Interviewer: What is the starting design, and how does it sit?

Designer: It is a nanobody with no reliably predicted placement on its target, an archaeal prefoldin beta subunit. Structures and effects on binding here all come from computation, not measurement.

Interviewer: So we have these chains, each numbered sequentially.

Target: MDLNLTPYLQEKLKQAQTIQQQLESVISQRYQFDLKVKEISKTLEELGKLEEGSGVFKSVGSILIPVKDVNLLKKELEEEKETLEVRIRTLEKQQKMLEDKYKEIQEEFSKAYGKGQSG

Nanobody: QVQLVESGGGLVQAGGSLRLSCAASGSISSFADVGWYRQAPGKQRELVAAIAWYGKINYADSVKGRFTLSRDNAKNTVYLQMNSLKPEDTAVYYCNVRLANSYWGQGTQVTVSS

Co-folded model of the target and the binder:
Amino acid sequence: MDLNLTPYLQEKLKQAQTIQQQLESVISQRYQFDLKVKEISKTLEELGKLEEGSGVFKSVGSILIPVKDVNLLKKELEEEKETLEVRIRTLEKQQKMLEDKYKEIQEEFSKAYGKGQSG
Amino acid sequence: QVQLVESGGGLVQAGGSLRLSCAASGSISSFADVGWYRQAPGKQRELVAAIAWYGKINYADSVKGRFTLSRDNAKNTVYLQMNSLKPEDTAVYYCNVRLANSYWGQGTQVTVSS
Repeated sequence: MDLNLTPYLQEKLKQAQTIQQQLESVISQRYQFDLKVKEISKTLEELGKLEEGSGVFKSVGSILIPVKDVNLLKKELEEEKETLEVRIRTLEKQQKMLEDKYKEIQEEFSKAYGKGQSG
Repeated sequence: QVQLVESGGGLVQAGGSLRLSCAASGSISSFADVGWYRQAPGKQRELVAAIAWYGKINYADSVKGRFTLSRDNAKNTVYLQMNSLKPEDTAVYYCNVRLANSYWGQGTQVTVSS
């Protein structure tokens, strides 16, 4: 949609387009980290069902390698999950900040163009 | 990554109505351009209705007065109410969300018989 823009609004449009790019990146990263956290949570759930001495293998590329110490594996997975959860919370804060900035620009454009200019 | 799933398509007689829904597996940003497109066999995909990031809604001339676009941000869902359907409305309907990149649903078939 072509809009008749003042130089001020042209700069604001450029800022909004940049924020849209940043939002897409943050949303995509949150999604990927959320998937990994869910995968780790399921793995920890299944490991908690196993009895001592059960055979556990991890996939490395196209091969399976036996896990010698399942308790160490659980601890490492828990630590990885915690690290990812911290990153997700940081991304949530970033997303909120970007959305708030975008909303300010959105209001300026709605005021300028949302009424059809009859005022 | 945003994933979109359309529903509500089907077979309907001319003059009838359908309501299409587009649900996101992630969030639909209230700041995105959001819309519905359609593609009939052998034709190019064309805009049906869209809401711009700043709030303006645009309809294709062929559907004005018959179709209504709405968004429910609390449910991350976009709706297309289609009334007074005609055989020429037969197409696969796609939901689209555009941020920096475009995201498309898989499509839902709408068939309008005479």

What if the nanobody takes tyrosine 54 to phenylalanine, alanine 100 to phenylalanine and asparagine 101 to arginine?

Designer: These CDR2 and CDR3 residues have no established contacts. The variant is predicted to be deleterious and remains unplaced, leaving no contacts to explain why.

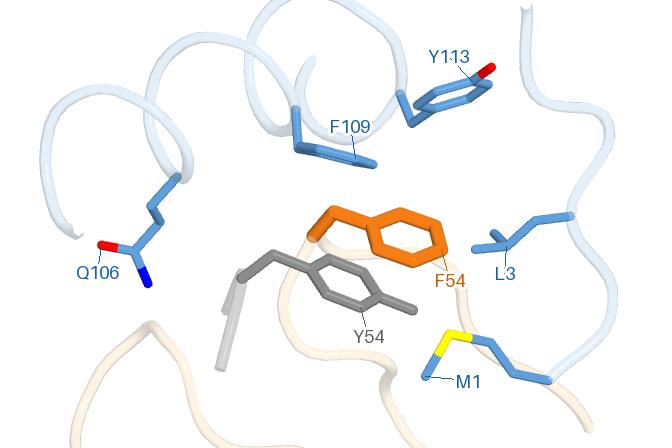
Tyrosine 54 to phenylalanine near target Phe109 and Tyr113, with old side chains gray, new ones orange and target residues blue. These views use one predicted model apiece and draw its polar contacts as dashes; the text follows the consensus of the predictions, so the two can differ.

Interviewer: And phenylalanine 31 to leucine in CDR1, with leucine 99 to methionine and alanine 100 to histidine?

Designer: Again there are no contacts to start from. The modelled interaction gets much stronger, and this becomes the parent sequence, the baseline for further swaps. Leu31 rests against target Tyr102 and makes a backbone hydrogen bond to it. Met99 meets target Gln20 and Leu23, while His100 hydrogen-bonds to target Gln21 and, through backbone, Glu24. The loops now engage two helical stretches, though no single swap can take the credit.

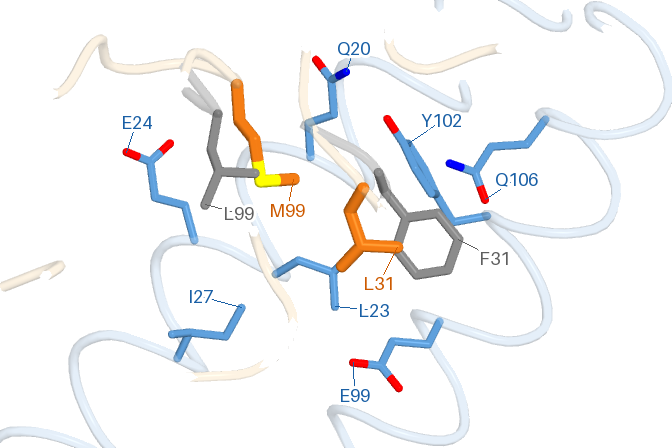
Phenylalanine 31 to leucine and leucine 99 to methionine, near target Leu23 and Tyr102.

Interviewer: What about histidine 100 to tyrosine?

Designer: That replaces the partner of target Gln21 and Glu24. By the model, it is far less likely to bind. The placement dissolves, perhaps because the longer ring cannot reproduce histidine's polar fit.

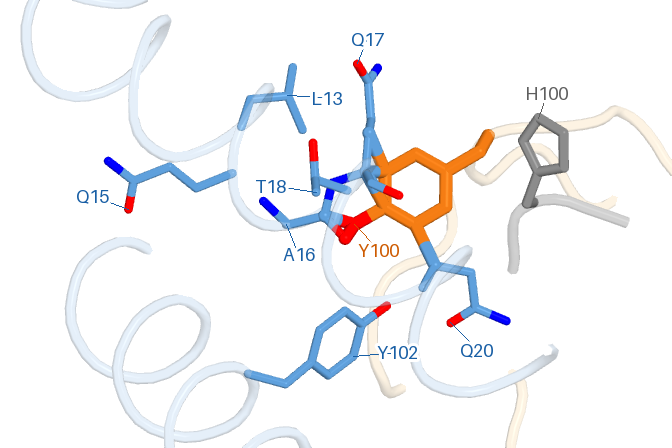
Histidine 100 to tyrosine, near target Gln17 and Gln20.

Interviewer: Serine 27 to tyrosine, leucine 31 to phenylalanine and tyrosine 103 to phenylalanine?

Designer: Ser27 grazes target Gln95 and Glu99, Leu31 holds Tyr102, and Tyr103 hydrogen-bonds to Glu24. The combination is predicted to destabilize the complex severely. No clear arrangement survives; added CDR1 bulk or the missing Tyr103 hydroxyl could be responsible.

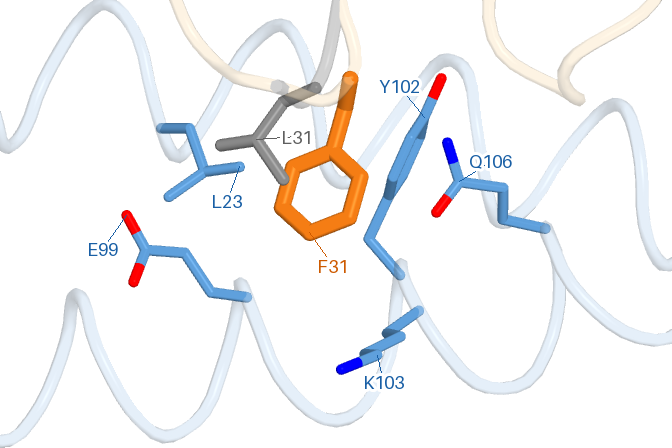
Leucine 31 to phenylalanine, near target Leu23 and Tyr102.

Interviewer: Tyrosine 54 to phenylalanine alone?

Designer: Tyr54 lies against target Met1, Leu3, Phe109, Tyr113 and Gly114, with a backbone hydrogen bond to Ser110. The modelled interaction gets much weaker. Phe54 keeps only Leu3, Phe109 and Tyr113, suggesting that in this background, removing the hydroxyl shifts how the loop sits.

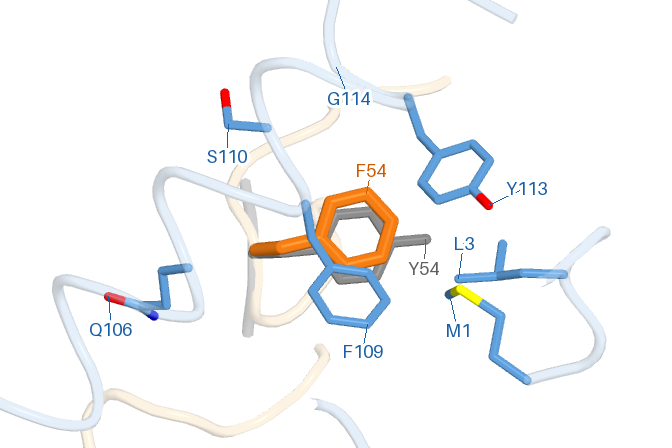
Tyrosine 54 to phenylalanine, near target Leu3, Phe109 and Tyr113.

Interviewer: And tyrosine 54 to histidine?

Designer: From those same contacts, the swap is predicted to be strongly deleterious. The nanobody loses its defined position. A smaller, more polar ring probably covers this hydrophobic patch poorly.

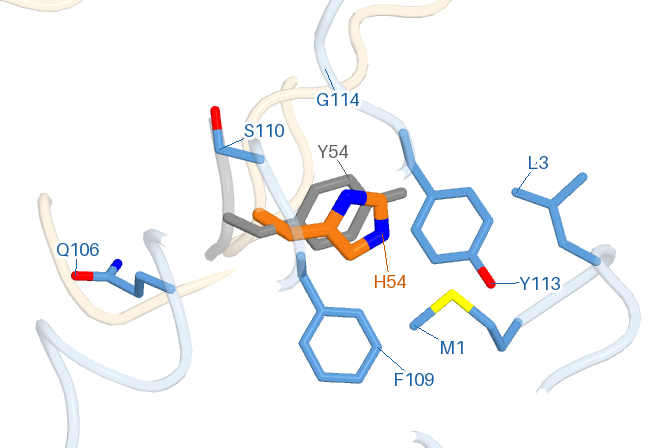
Tyrosine 54 to histidine, near target Phe109 and Tyr113.

Interviewer: Suppose we combine leucine 31 to glutamate, tyrosine 54 to arginine and tyrosine 103 to methionine.

Designer: These touch target Tyr102, the Phe109 patch and Glu24, respectively. Binding becomes far less likely in the model, with no settled placement. Plausibly, charges suit the two nonpolar contacts badly, and methionine lacks tyrosine's hydrogen-bond donor.

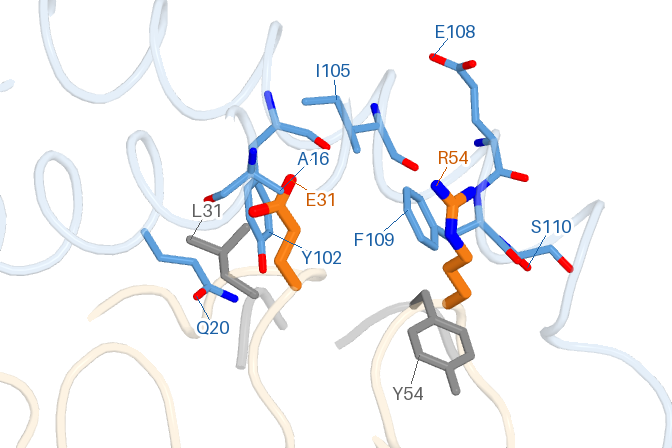
Tyrosine 54 to arginine and leucine 31 to glutamate, overlaid on the parent's pose near target Tyr102 and Phe109.

Interviewer: Isoleucine 28 to tryptophan, glycine 55 to serine and histidine 100 to glutamine?

Designer: Ile28 brushes target Ile27, Gly55 brushes Gly114, and His100 bonds to Gln21 and Glu24. The modelled interaction weakens. Trp28 leans on target Ile27, Ser55 skims Ser110, and Gln100 bonds to Gln20 instead, still touching Gln21. Nanobody Tyr54 also loses target Ser110 and Gly114, so the losses may outweigh the new packing.

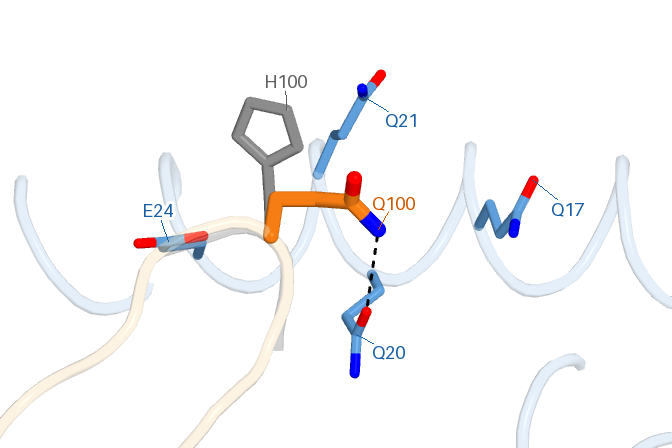
Histidine 100 to glutamine, near target Gln20, Gln21 and Glu24.

Interviewer: Methionine 99 to aspartate?

Designer: Met99 nestles against target Gln20 and Leu23. This is predicted to destabilize the complex greatly, and the placement becomes uncertain. A short, charged side chain probably suits Leu23 poorly and may repel target Glu24.

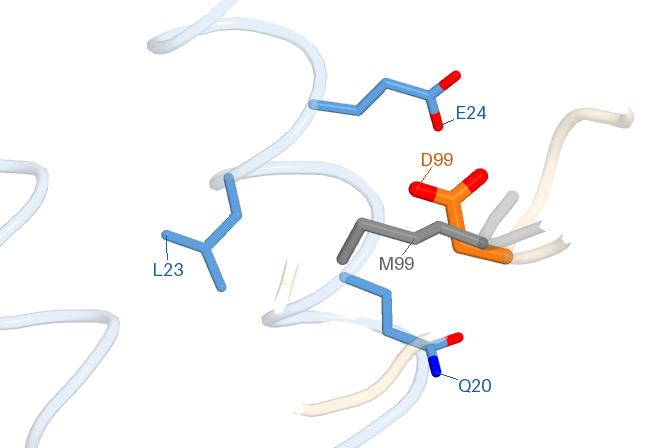
Methionine 99 to aspartate, overlaid on the parent's pose near target Gln20, Leu23 and Glu24.

Interviewer: Methionine 99 to isoleucine, then?

Designer: The same contacts are at stake, and the prediction is strongly deleterious, again without a dependable arrangement. Hydrophobicity alone seems insufficient: isoleucine branches right beside the backbone, which may spoil the fit.

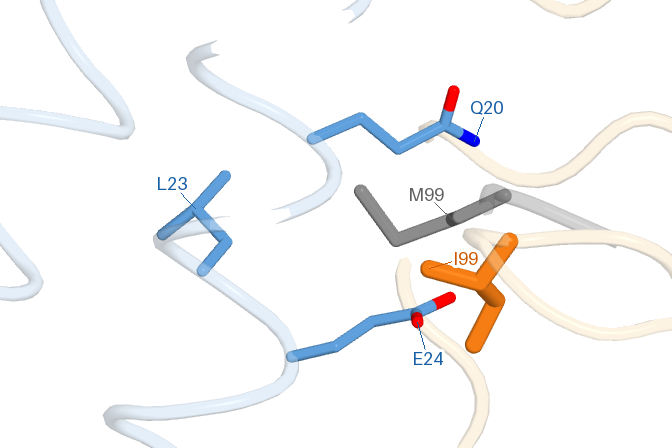
Methionine 99 to isoleucine, near target Gln20 and Leu23.

Interviewer: Glycine 55 to tyrosine, lysine 56 to glutamine and histidine 100 to asparagine?

Designer: Gly55 grazes target Gly114, Lys56 rests on it, and His100 engages Gln21 and Glu24. The modelled interaction gets far weaker. Tyr55 reaches target Gln106 and Ser110, but Gln56 makes only glancing contact and Asn100 lacks the Gln21 hydrogen bond. Nanobody Tyr54 loses target Ser110 and Gly114, so CDR2 may be displaced.

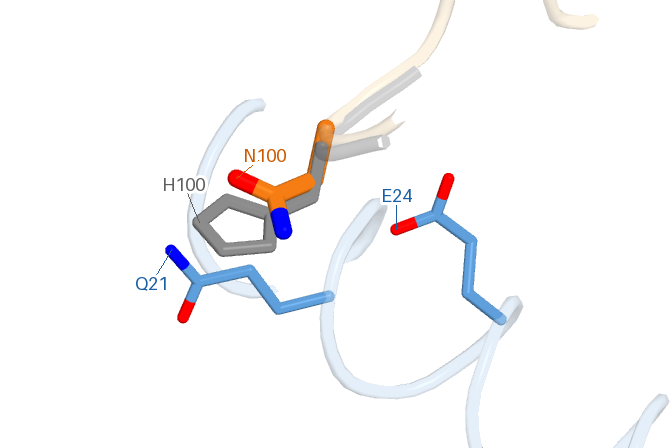
Histidine 100 to asparagine, near target Gln21 and Glu24.

Interviewer: Tryptophan 53 to phenylalanine, tyrosine 54 to asparagine and methionine 99 to lysine?

Designer: Trp53 spans target Leu13, Ala16, Ile105, Gln106 and Phe109. Tyr54 covers the neighboring patch, and Met99 meets Gln20 and Leu23. This variant is much less likely to bind, by the model. It finds no firm position, probably because both aromatics shrink while a charge arrives beside target Leu23.

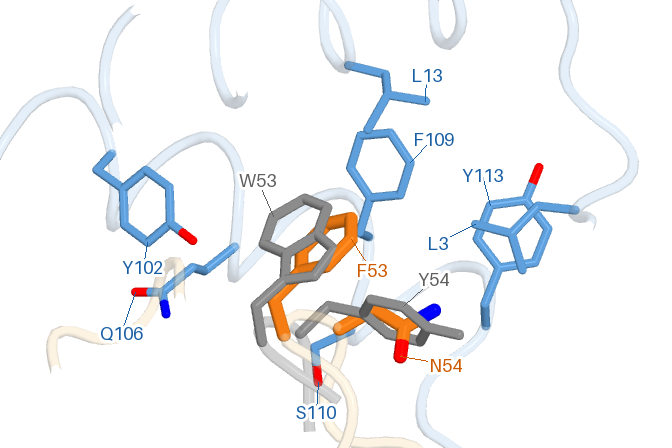
Tryptophan 53 to phenylalanine and tyrosine 54 to asparagine, overlaid on the parent's pose near target Phe109 and Tyr113.

Interviewer: Serine 29 to leucine, tyrosine 54 to phenylalanine and methionine 99 to leucine?

Designer: Ser29 has no lasting contact; Tyr54 and Met99 sit as before. Together the swaps are predicted to be beneficial, giving a new parent sequence. Leu29 makes no lasting contact either. Phe54 touches target Leu3, Gln106, Phe109 and Tyr113, and Leu99 touches Gln20 and Glu24. Nanobody Leu31 gains target Leu23, and His100 gains packing against Glu24. Since Phe54 alone was unfavorable, its effect seems to depend on the accompanying swaps.

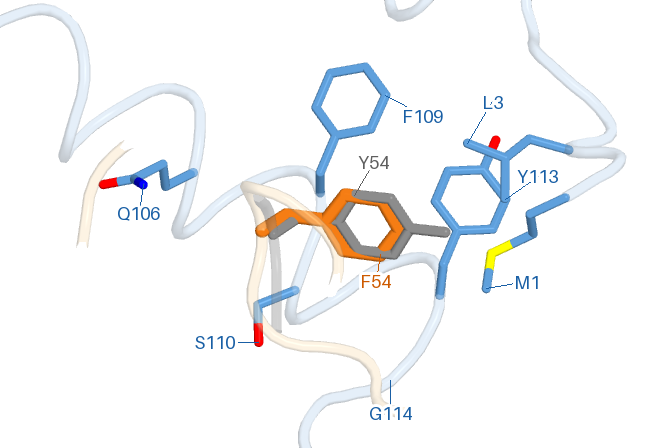
Tyrosine 54 to phenylalanine, near target Gln106, Phe109 and Tyr113.

Interviewer: Leucine 31 to phenylalanine by itself?

Designer: Leu31 now bridges target Leu23 and Tyr102. The swap is predicted to destabilize the complex. Phe31 keeps both and adds target Glu99 and a backbone hydrogen bond to Gln20, but nanobody His100 loses its packing against Glu24. The larger ring may nudge CDR3 aside.

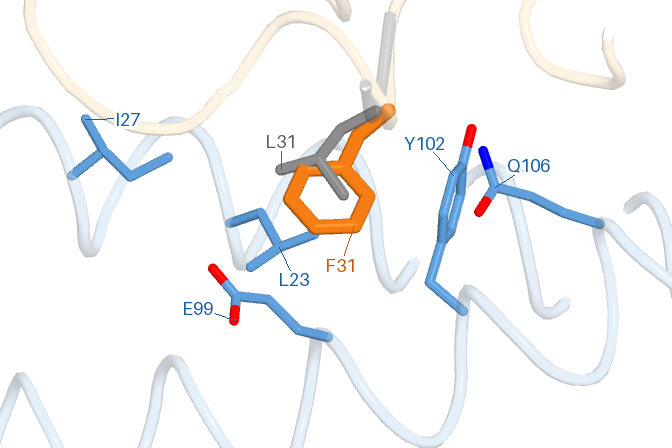
Leucine 31 to phenylalanine, near target Leu23, Glu99 and Tyr102.

Interviewer: Lysine 56 to arginine?

Designer: In this parent, Lys56 touches target Met1. The swap is predicted to be neutral, so lysine stays. Arg56 meets target Gly114 and hydrogen-bonds to the backbone of Tyr113, apparently trading one peripheral contact for others of similar value.

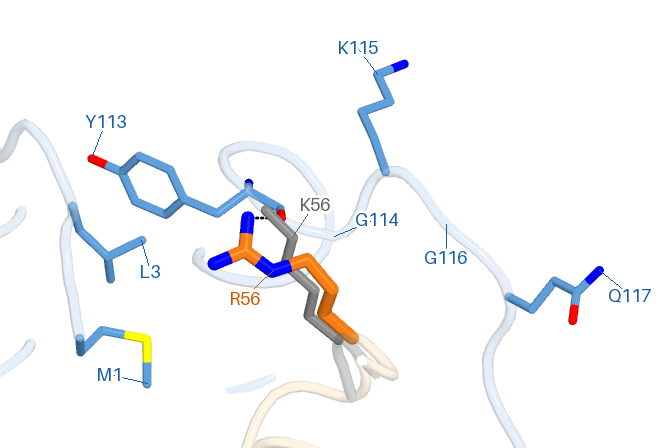
Lysine 56 to arginine, near target Met1, Tyr113 and Gly114.

Interviewer: Serine 27 to threonine?

Designer: Ser27 has no consistent partner here. The modelled interaction gets stronger, and this variant becomes the parent sequence. Thr27 only grazes target Ile27, but nanobody Ser25, Ile28 and Leu99 gain packing on target Tyr31, Ile27 and Leu23, respectively, while Asn101 and Tyr103 lose theirs on Glu24. The benefit is probably indirect, through the shape of CDR1.

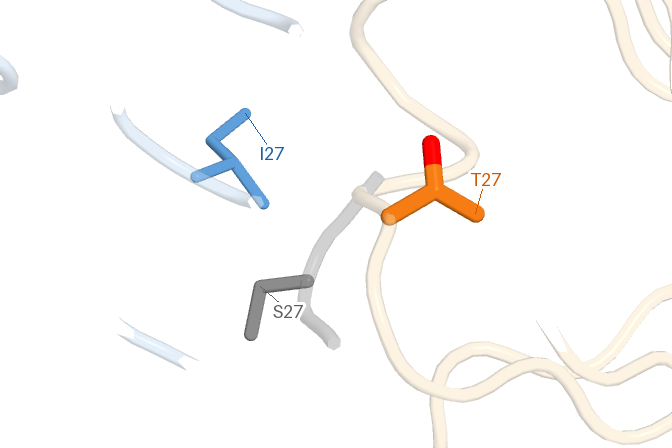
Serine 27 to threonine near target Ile27, with the earlier binder overlaid on the variant's pose.

Interviewer: Isoleucine 28 to leucine, leucine 31 to phenylalanine and tryptophan 53 to isoleucine?

Designer: Ile28 meets target Ile27, Leu31 holds Tyr102, and Trp53 covers Ala16, Tyr102, Ile105, Gln106 and Phe109. The set is predicted to be highly deleterious, leaving no trustworthy placement. Losing the broad tryptophan ring is a plausible cause, though the swaps cannot be separated.

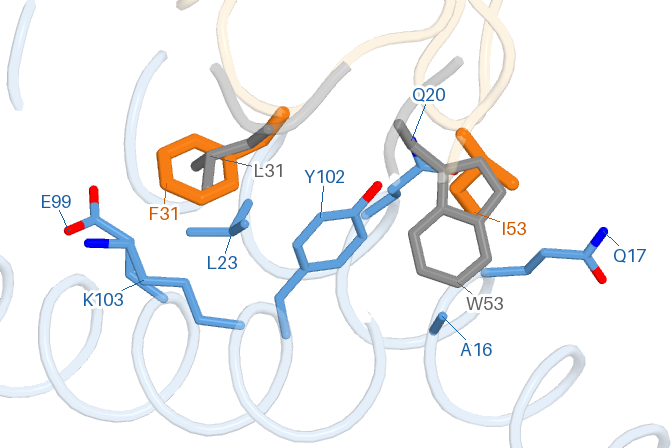
Tryptophan 53 to isoleucine and leucine 31 to phenylalanine, near target Ala16 and Tyr102.

Interviewer: Leucine 31 to proline?

Designer: Leu31 has its packing and backbone hydrogen bond with target Tyr102. By the model, the variant is less likely to bind. Pro31 keeps both and adds target Leu23 and a backbone bond to Gln20. However, nanobody Phe54, Leu99 and His100 lose packing on target Gln106, Leu23 and Glu24, respectively. Proline's rigidity may reposition the loops.

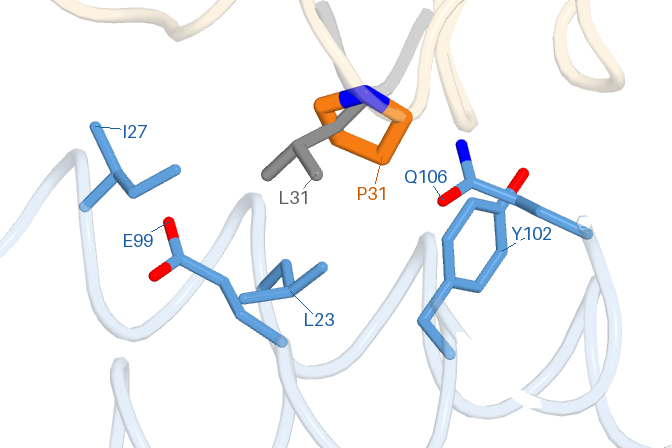
Leucine 31 to proline, near target Leu23 and Tyr102.

Interviewer: Which design comes out best?

Designer: The one carrying Thr27, Leu29, Leu31, Phe54 and His100, with position 99 back at leucine. It has a confidently modelled interface and is predicted to be far more likely to bind than the start.

Its sequence is: QVQLVESGGGLVQAGGSLRLSCAASGTILSLADVGWYRQAPGKQRELVAAIAWFGKINYADSVKGRFTLSRDNAKNTVYLQMNSLKPEDTAVYYCNVRLHNSYWGQGTQVTVSS

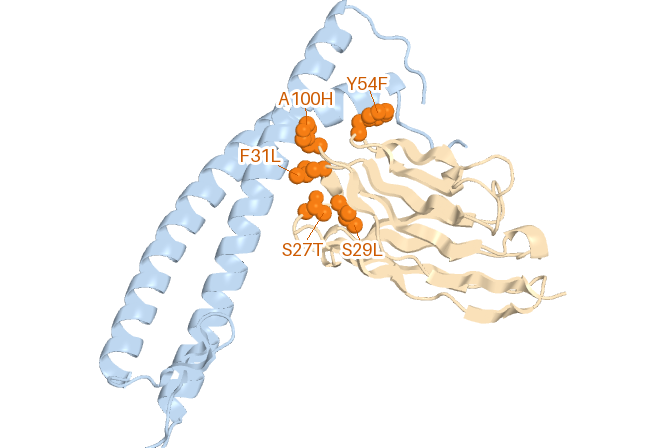
The final complex, with the target pale blue, the nanobody pale orange and side chains that differ from the start as orange spheres.

Interviewer: What does this target want from a binder?

Designer: The predictions favor large aromatics in CDR2: Trp53 across target Ala16, Tyr102, Ile105 and Phe109, and Phe54 or Tyr54, depending on context, against Leu3, Phe109 and Tyr113. In CDR1 they favor Leu31 against target Tyr102, with Thr27 beside the contact between Ile28 and target Ile27. In CDR3 they favor leucine or methionine at 99 by target Leu23, His100 by Gln21, and hydrogen bonds from Asn101 and Tyr103 to Glu24.

They argue against charge or branching beside the backbone at 99, histidine at 54, tyrosine at 100, and phenylalanine or proline at 31. Extra contacts at one position can come with losses across the other loops.